Designing a minibinder against a frog phospholipase A2

The target was a phospholipase A2 from the frog Engystomops pustulosus, a member of a family of enzymes that cleave phospholipids.

Target sequence: MFSCLLLLLSLVSVEASGGYPRRFSTMVHEVLNRPLIQYVFYGCQCGWIFGSQIVDEIDRCCLEHRCCQAPIKTDQCKPDTTSYYYTYRNGTLTCDDEDESSCARRSCECDRTAVLCFQRYNYSEVYAKYLNRNKCSGRRPSCPEV

The binder was a helical miniprotein of 71 residues.

Starting sequence: MTAEEFAKLFEKYKERMAKIVEGGVDTEEEVEYALDAFEEQFKEAGLNPDQAKILRRAMKEKWRELLAERQ

The predicted pose of the binder on its target:
């Protein structure tokens, strides 16, 4: 009896928590009402063409996102493409994967931090599609040490 | 630009498109946004307008291939 009830609660919890795994692109769309691609080419820290410049706070969010992801990248964990579970309800964003050390959970926490960071600051159109190499130059910033 | 240099540039941007699609960017509107951004880089790489149009068309075909593989 006790085991059957726990199994039923587990099934209900999974279905109530969203049914299907989600990604950073889904989180960005849901929380910010912007497609992910608008951040991919923003400033000098959000894309794959980097420089030493941090042009605004959105760009700093991107640097911090990269630095959050760096220590979890392995052959078995690709944060850029990992799917996970999250809940966004009443302005509260929560990562739902139970194992806090898993690739899914750690990837979600990096993505959550970045999305909440983007939400705090104004998106500046002058830094959209900012891939011109004359605008971003030098070595990309180091990640903070522990 | 030589045909060999153009082919190397094409492979570079095909890889970039694949990473974008892998990351969940899969609508035509979003791909057009990315292609607009890449065209500025084509200019920096020394492609003339005709070469840039050829590369853009080939990349859009690559995107369609990537979407078909996900089905």
């Amino acid at each position: 009896m006790f085991s059957c009830l726990l199994l039923l609660l587990s099934l209900v919890s999974v279905e109530a928590s969203g049914g299907y795994p989600r990604r950073f692109s889904t989180m960005v769309h849901e929380v910010l009402n912007r497609p992910l691609i608008q951040y991919v080419f923003y400033g000098c820290q959000c894309g794959w063409i980097f420089g030493s410049q941090i042009v605004d706070e959105i760009d700093r969010c991107c640097l911090e996102h990269r630095c959050c992801q760096a220590p979890i990248k392995t052959d078995q964990c690709k944060p850029d493409t990992t799917s996970y579970y999250y809940t966004y309800r009443n302005g509260t964003l929560t990562c739902d994967d139970e194992d806090e050390s898993s690739c899914a959970r750690r990837s979600c926490e990096c993505d959550r931090t970045a999305v909440l960071c983007f939400q705090r600051y104004n998106y500046s159109e002058v830094y959209a599609k900012y891939l011109n190499r004359n605008k971003c130059s030098g070595r990309r910033p180091s990640c903070p040490e522990v | 630009m030589t045909a060999e240099e153009f082919a190397k540039l094409f492979e570079k941007y095909k890889e970039r498109m694949a990473k974008i699609v892998e990351g969940g960017v899969d609508t035509e509107e979003e791909v057009e946004y990315a292609l607009d951004a890449f065209e500025e880089q084509f200019k920096e790489a020394g492609l003339n307008p005709d070469q840039a149009k050829i590369l853009r068309r080939a990349m859009k075909e690559k995107w369609r291939e990537l979407l078909a593989e996900r089905q």

The site centred on a helical stretch of the target carrying Leu36, Ile37, Gln38, Val40 and Phe41. Nearby loops contributed Arg23, Trp48, Lys129 and Leu131, and the binder faced this surface mainly with its first two helices. Nothing was measured at the bench: all structures and effects on binding were predicted by a model. Each design was made from, and compared with, the best one so far, called the reference.

1. The first design combined Glu22Asn in helix 1 with Phe38Leu in helix 2. The binder's Glu22 had made a backbone hydrogen bond to the target's Arg23 and rested against its Thr81, while Phe38 lay against the target's Phe41 and Trp48. The predicted verdict for binding was impairment, and the starting design remained the reference. Asn22 kept the hydrogen bond but left Thr81, and Leu38 reached only Trp48. A leucine may have been too small to bridge the target's aromatic rings, though either mutation could have been responsible.

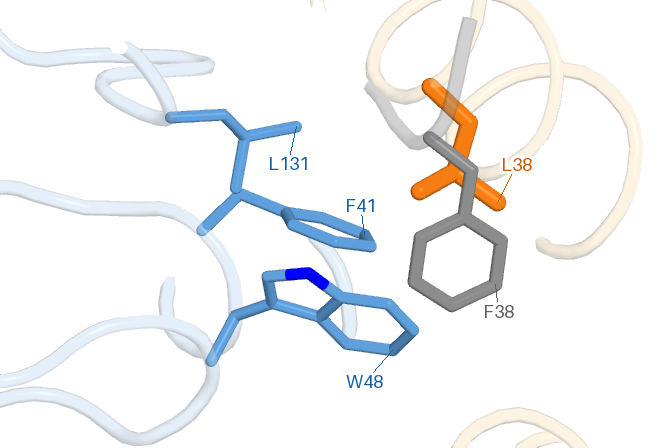
Phe38Leu beside the target's Phe41, Trp48 and Leu131, with the old side chain in gray, the new one in orange and target residues in blue. The close-ups each come from a single predicted structure, whose polar contacts are dashed; only those that persist from model to model count as bonds in the text.

2. Arg16Ile and Ile20Leu both lay in helix 1, where Arg16 had leaned on the target's Trp48 and Ile20 on its Ile37 and Trp48. The variant showed reduced binding in the model and was set aside. Ile16 still met Trp48, but Leu20 only grazed Ile37. The binder's Val25 also came away from Ile37, and its Phe38 from Trp48. Leucine and isoleucine branch differently, so a change of shape could have loosened this hydrophobic cluster.

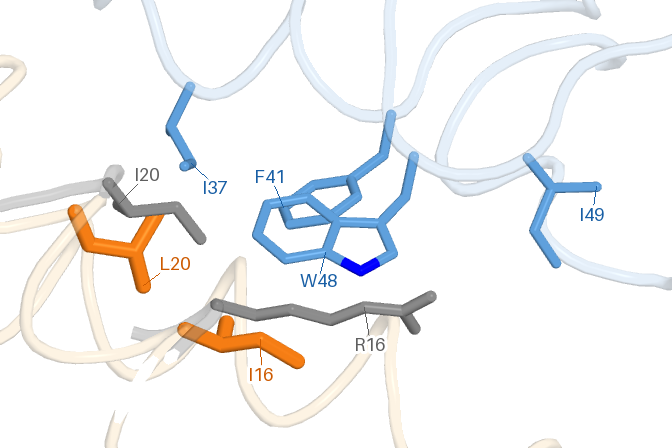
Ile20Leu and Arg16Ile with the target's Ile37, Phe41, Trp48 and Ile49.

3. Tyr33Phe and Ala37Ile altered helix 2. The binder's Tyr33 had stretched across the target's Ile37, Gln38, Phe41 and Lys129, and its Ala37 sat against Phe41 and Lys129. Computationally, this looked like a far worse binder than the reference, and it was dropped. The model could not place it with confidence, so there were no new contacts to interpret. The missing hydroxyl or the branched side chain in alanine's place might have been the cause.

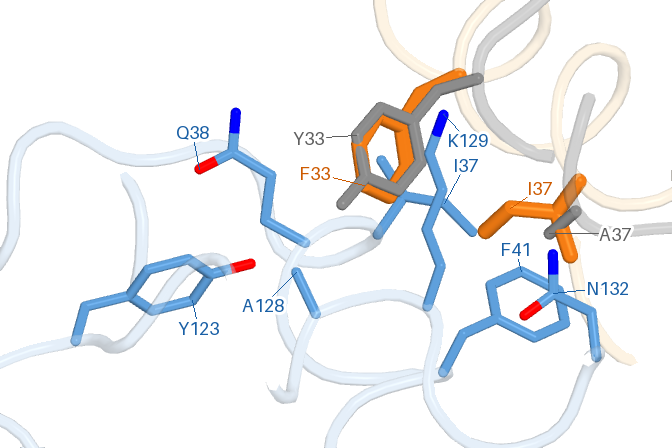
Tyr33Phe and Ala37Ile near the target's Ile37, Gln38, Phe41 and Lys129.

4. Gly23Met came with Trp63Phe. The binder's Gly23, at the end of helix 1, had only brushed the target's Arg23, Ser25, Leu36 and Asp80, and Trp63 in helix 3 had no lasting target contact. Predicted affinity increased greatly, and this design became the reference. Met23 settled against the target's Leu36 and Val40, the binder's Tyr33 gained a hydrogen bond to the target's Tyr123, and Phe63 stayed out of the interface. The flexible methionine plausibly covered a greasy patch that glycine had left open, although an indirect contribution from Phe63 could not be excluded.

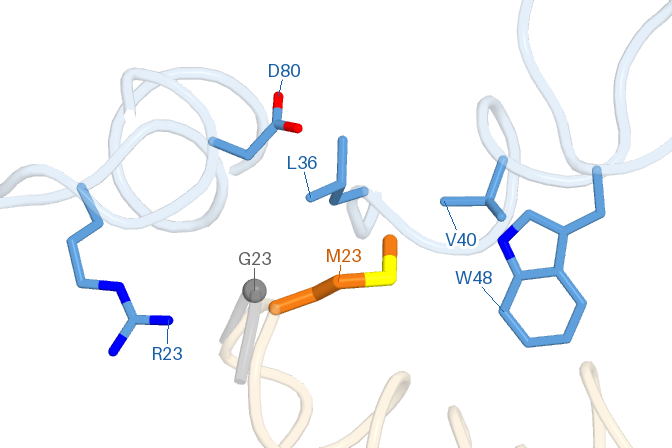
Gly23Met among the target's Arg23, Leu36, Val40, Trp48 and Asp80.

5. Tyr33Thr and Ala34Ile changed neighbours in helix 2. Tyr33 had its broad footprint and its bond to the target's Tyr123, while Ala34 lay against the target's Ile37 and Phe41. With these mutations the binder was expected to bind far worse, and neither was kept. No reliable complex emerged. Threonine probably could not span the surface the tyrosine had covered, and isoleucine may have crowded a close approach. Both are also beta-branched, a shape that helices tolerate less well than alanine.

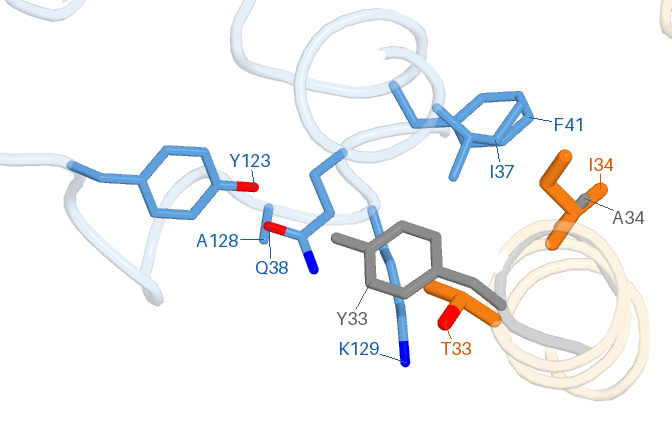
Tyr33Thr and Ala34Ile, laid onto the earlier design's pose, with the target's Ile37, Gln38, Phe41 and Tyr123.

6. Met23Asn and Tyr33Trp replaced the methionine lying on the target's Leu36 and Val40 and the tyrosine bonded to its Tyr123. The variant probably bound far worse, going by the prediction, and the reference stood. Asn23 made only glancing contact with the target's Ser25, Leu36 and Asp80. Trp33 covered the same surface as tyrosine but without the hydrogen bond. A short polar amide seemed a poor match for the hydrophobic patch, though the cost could not be divided between the mutations.

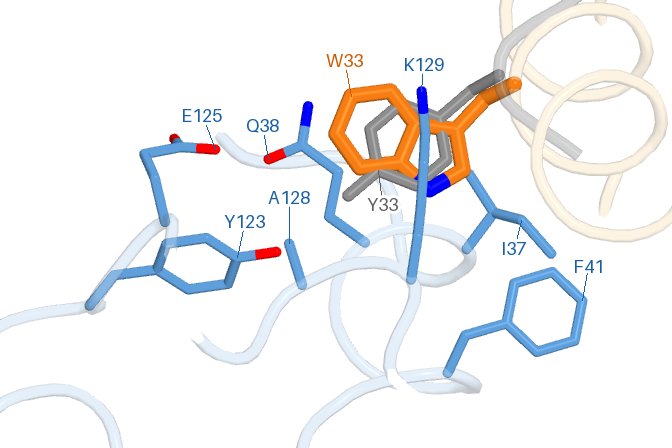
Tyr33Trp against the target's Ile37, Gln38, Phe41, Tyr123 and Lys129.

7. Gly24His was paired with Tyr33Met. Gly24, in the loop after helix 1, had skimmed the target's Arg23 and Ser25, and Tyr33 had reached from the target's Ile37 to its Tyr123 and Lys129. The computed verdict was severe impairment, so the design was discarded. His24 lay against Arg23 and hydrogen-bonded to it, but Met33 held only Ile37 and Gln38. The binder's Glu22 lost its bond to Arg23, and Met23 left the target's Val40. New contacts elsewhere apparently could not offset these losses, and methionine seemed unable to replace a flat ring on the target's Phe41 and Lys129.

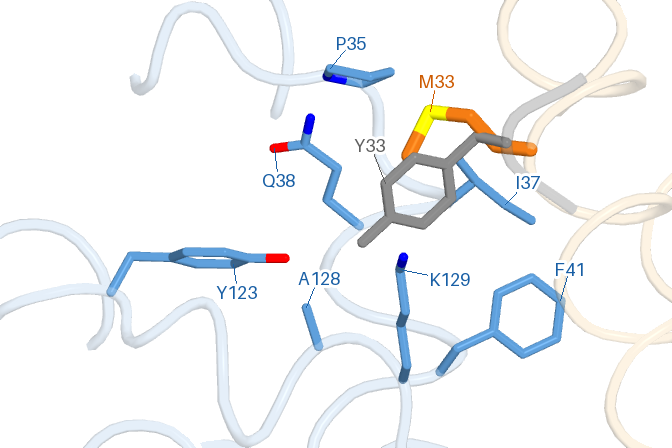
Tyr33Met with the target's Ile37, Gln38, Phe41, Tyr123 and Lys129.

8. Phe38Trp was made alongside Asp50Glu. The binder's Phe38 had by now touched the target's Phe41, Trp48 and Leu131, whereas Asp50 in helix 3 made no consistent contact. The variant showed improved predicted binding and took over as the reference. Trp38 lay against Phe41 and Trp48, and Glu50 remained off the target. The larger indole may have fitted the aromatic pair better, or glutamate may have steadied its helix. The contacts did not explain the gain, since several vanished, including those to Leu131 and the Tyr33 bond to the target's Tyr123.

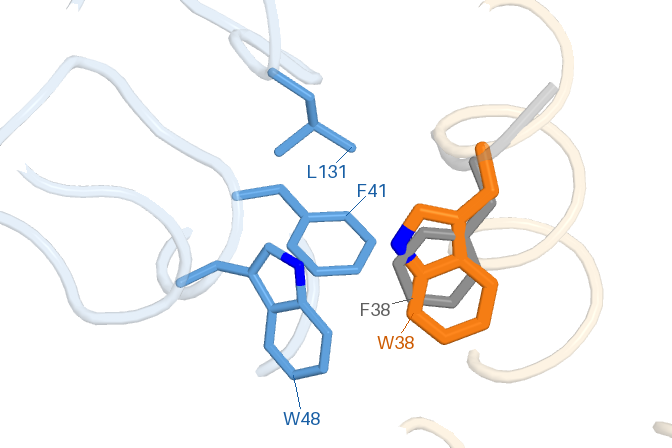
Phe38Trp next to the target's Phe41, Trp48 and Leu131.

9. Ile20Phe and Ala37Tyr put rings where the binder's Ile20 had met the target's Ile37 and Trp48, and its Ala37 had met Phe41 and Lys129. In the model this looked like a worse binder than the reference, and it went no further. Phe20 additionally reached the target's Val40 and Phe41, while Tyr37 touched Leu131 and hydrogen-bonded to its backbone. The binder's Lys19 even gained a salt bridge to the target's Asp80. However, the binder's Met23, Val25 and Trp38 lost the target's Val40, Ile37 and Trp48, respectively. The added bulk seemed to have displaced neighbours that already fitted well.

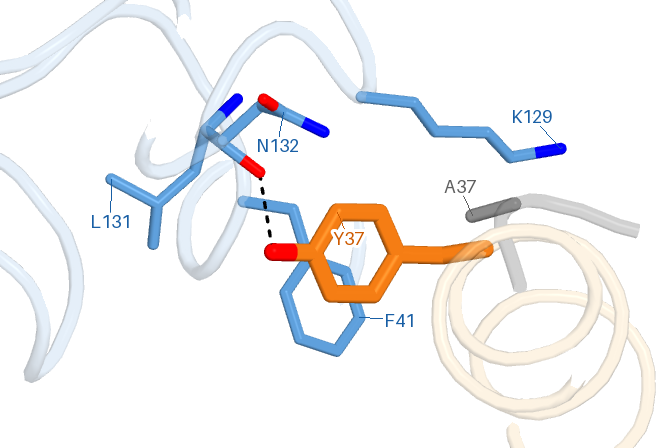
Ala37Tyr beside the target's Phe41, Lys129, Leu131 and Asn132.

10. Arg16Leu accompanied Tyr33Asp. Arg16 had rested on the target's Trp48, close to the like-charged Arg133, and Tyr33 still covered the target's Ile37, Gln38, Phe41 and Lys129. Modelled affinity decreased sharply, and the reference was retained. The position of the binder was too uncertain to read contacts from. A short, charged aspartate against a largely nonpolar surface was a likely liability, and any relief of repulsion at position 16 did not compensate.

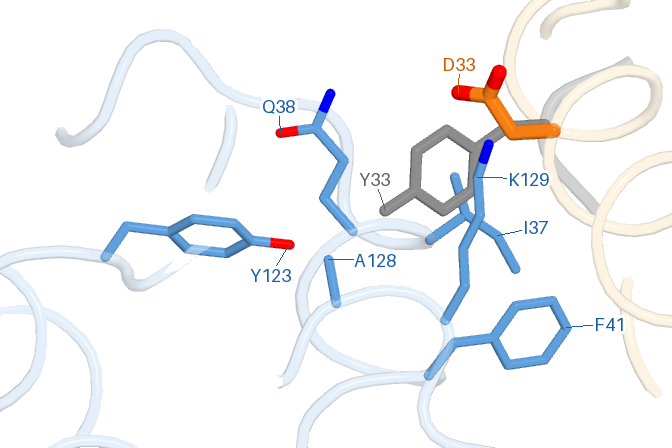
Tyr33Asp, laid onto the earlier design's pose, with the target's Ile37, Gln38, Phe41 and Lys129.

11. Gly24Ala and Glu30Leu fell in the loop and early in helix 2. Gly24 had lightly touched the target's Arg23 and Ser25. Glu30 had lain along the target's Pro35 and Ile37 and hydrogen-bonded to the backbone of its Leu36 and Ile37. So mutated, the binder was predicted to bind far worse and was not kept. Ala24 just reached Ser25, Leu30 retained only Pro35, and the binder's Ala34 slipped off Ile37. Leucine cannot replace a carboxylate as a partner for backbone amides, which probably removed an anchor. The loop may also have needed glycine's flexibility.

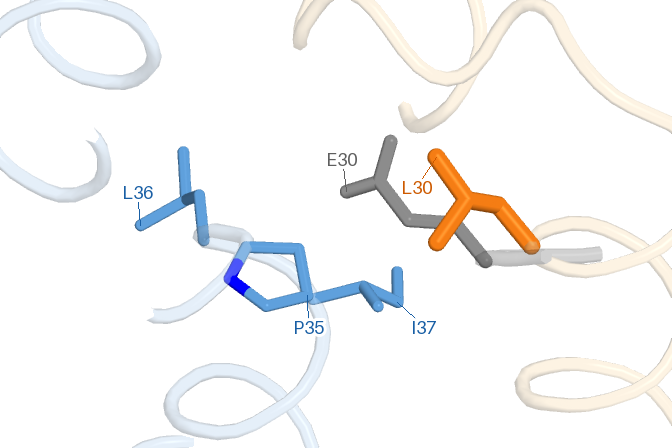
Glu30Leu at the target's Pro35, Leu36 and Ile37.

12. Arg16Lys was combined with Tyr33Trp. Arg16 had sat on the target's Trp48 near Arg133, and Tyr33 on the target's Ile37, Gln38, Phe41 and Lys129. The variant probably bound worse, according to the model, leaving the reference unchanged. Both new side chains kept their predecessors' packing partners, and the only other loss was the backbone bond from the binder's Glu22 to the target's Arg23, so the contacts explained little. The drop was smaller than in design 6, which shared Trp33, hinting that Met23Asn had added to the cost there, although the references differed.

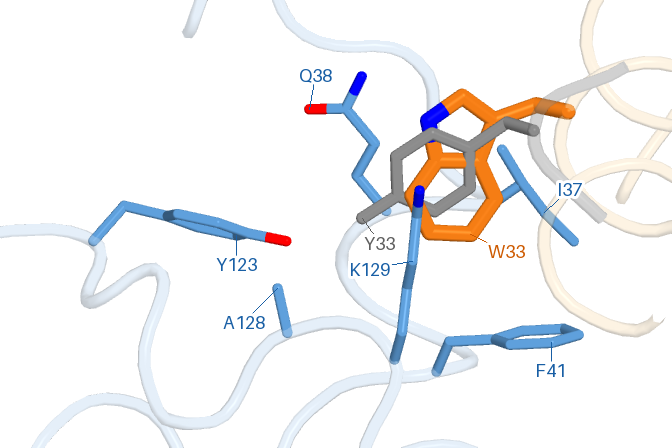
Tyr33Trp with the target's Ile37, Gln38, Phe41, Ala128 and Lys129.

13. Glu40Lys and Ala45Glu changed the charges along helix 2, at binder positions that had no persistent contact with the target. The predicted verdict was improvement, and this became the reference. Neither new side chain engaged the target. Elsewhere, the binder's Lys19 gained a hydrogen bond to the backbone of the target's Trp48 and its Asp26 gained one to the target's Ser25, while Glu22 lost its bond to the target's Arg23. The effect was presumably indirect, perhaps through the binder's surface charge or a small shift in its seating.

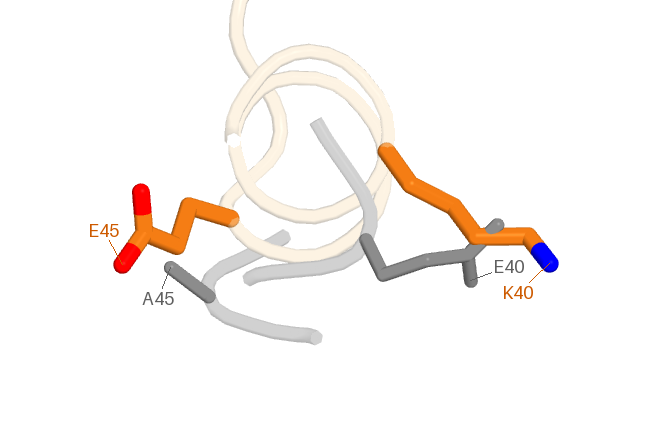
Glu40Lys and Ala45Glu, with no target residue near enough to be drawn.

14. Asp26His and Trp38Phe replaced the loop aspartate bonded to the target's Ser25 and the indole lying on its Phe41 and Trp48. The variant showed greatly reduced binding in the prediction and was not carried forward. His26 made no stable contact, while Phe38 kept both aromatic partners and added the target's Leu131. The binder's Asp36 gained a salt bridge to the target's Lys129, but Lys19 and Glu30 lost their bonds to the backbone of the target's Trp48 and Leu36, and Met23 left its Gly47. Either mutation might have shifted the binder enough to disturb these anchors.

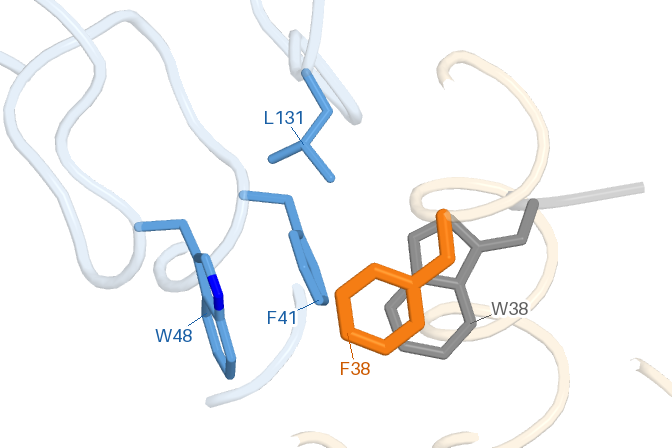
Trp38Phe with the target's Phe41, Trp48 and Leu131.

15. Met23Gly and Trp38Phe restored the starting residues at both positions. Met23 had been resting on the target's Val40 and Gly47, and Trp38 on its Phe41 and Trp48. This looked like a far worse binder in the model, and the reference held. Gly23 merely brushed the target's Arg23 and Leu36, and Phe38 touched Phe41 and Leu131 but not Trp48. The binder's Lys19, Asp26 and Glu30 each lost a hydrogen bond. Together with designs 4 and 8, this suggested that both larger side chains were useful, without isolating either.

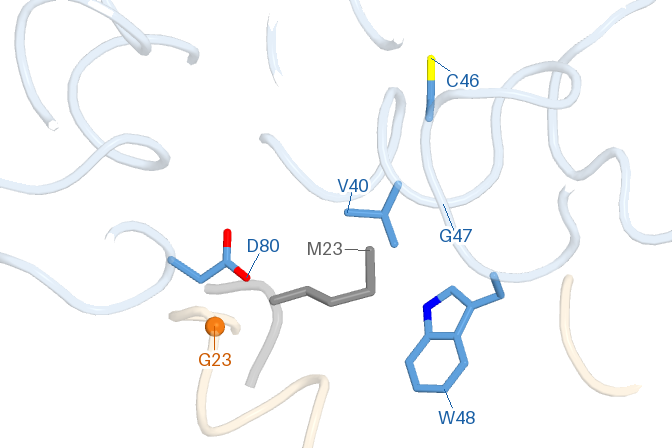
Met23Gly near the target's Val40, Cys46, Gly47, Trp48 and Asp80.

16. Lys19Glu in helix 1 came with Arg70Met in helix 3. Lys19 had lain along the target's Trp48 and bonded to its backbone, while Arg70 touched the target's Thr81, near the like-charged Arg23. Computed affinity decreased, and the mutations were not adopted. Glu19 still touched and hydrogen-bonded to Trp48, but no longer through that residue's backbone, and Met70 only grazed Arg23. The binder's Met23 moved from the target's Val40 and Gly47 onto Trp48, and Asp26 lost the target's Ser25. Glutamate cannot donate to a backbone carbonyl as lysine can, which may have outweighed any relief of repulsion.

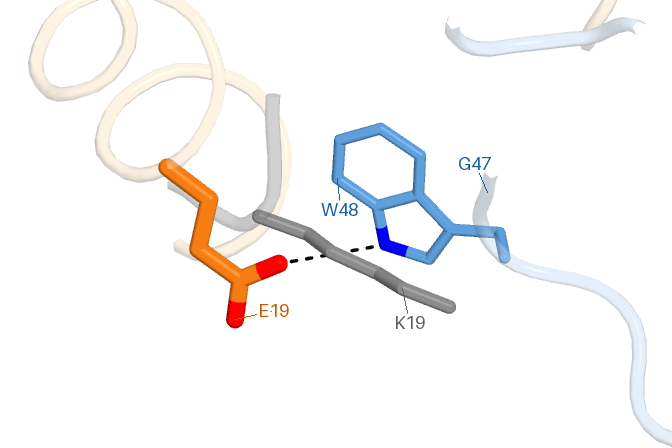
Lys19Glu beside the target's Gly47 and Trp48.

Design 13 was the best overall, with a confidently modelled interface and far better predicted binding than the start. It carried Gly23Met, Phe38Trp, Glu40Lys, Ala45Glu, Asp50Glu and Trp63Phe.

Final sequence: MTAEEFAKLFEKYKERMAKIVEMGVDTEEEVEYALDAWEKQFKEEGLNPEQAKILRRAMKEKFRELLAERQ

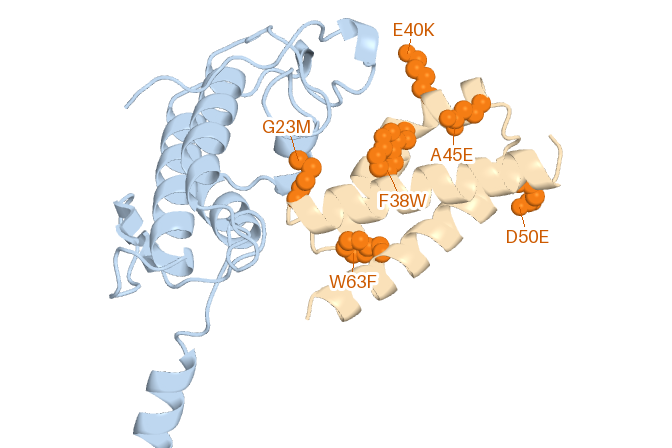
The final complex, with the target in pale blue, the binder in pale orange and the side chains that differ from the start as orange spheres.

The predictions favored a binder that closely covered the target's Ile37, Val40, Phe41 and Trp48, although paired mutations made each individual preference an inference. On the binder, that meant tyrosine at 33 across the target's helix and Lys129, tryptophan at 38 against the aromatic pair, and a long hydrophobic side chain such as methionine at 23. Isoleucine at 20 and small alanines at 34 and 37 completed the fit. Around this core, the favored designs kept the binder's Glu30 and Lys19 for bonds to the target backbone, Asp26 for the target's Ser25, Arg16 on the target's Trp48, and Gly24 in the loop.

The predictions argued against replacing Tyr33, adding bulk at binder positions 20, 34 or 37, shrinking 23 or 38, or trading a backbone hydrogen bond for hydrophobic surface. Extra contacts did not help when established ones were displaced, while changes away from the interface appeared in every design predicted to improve binding.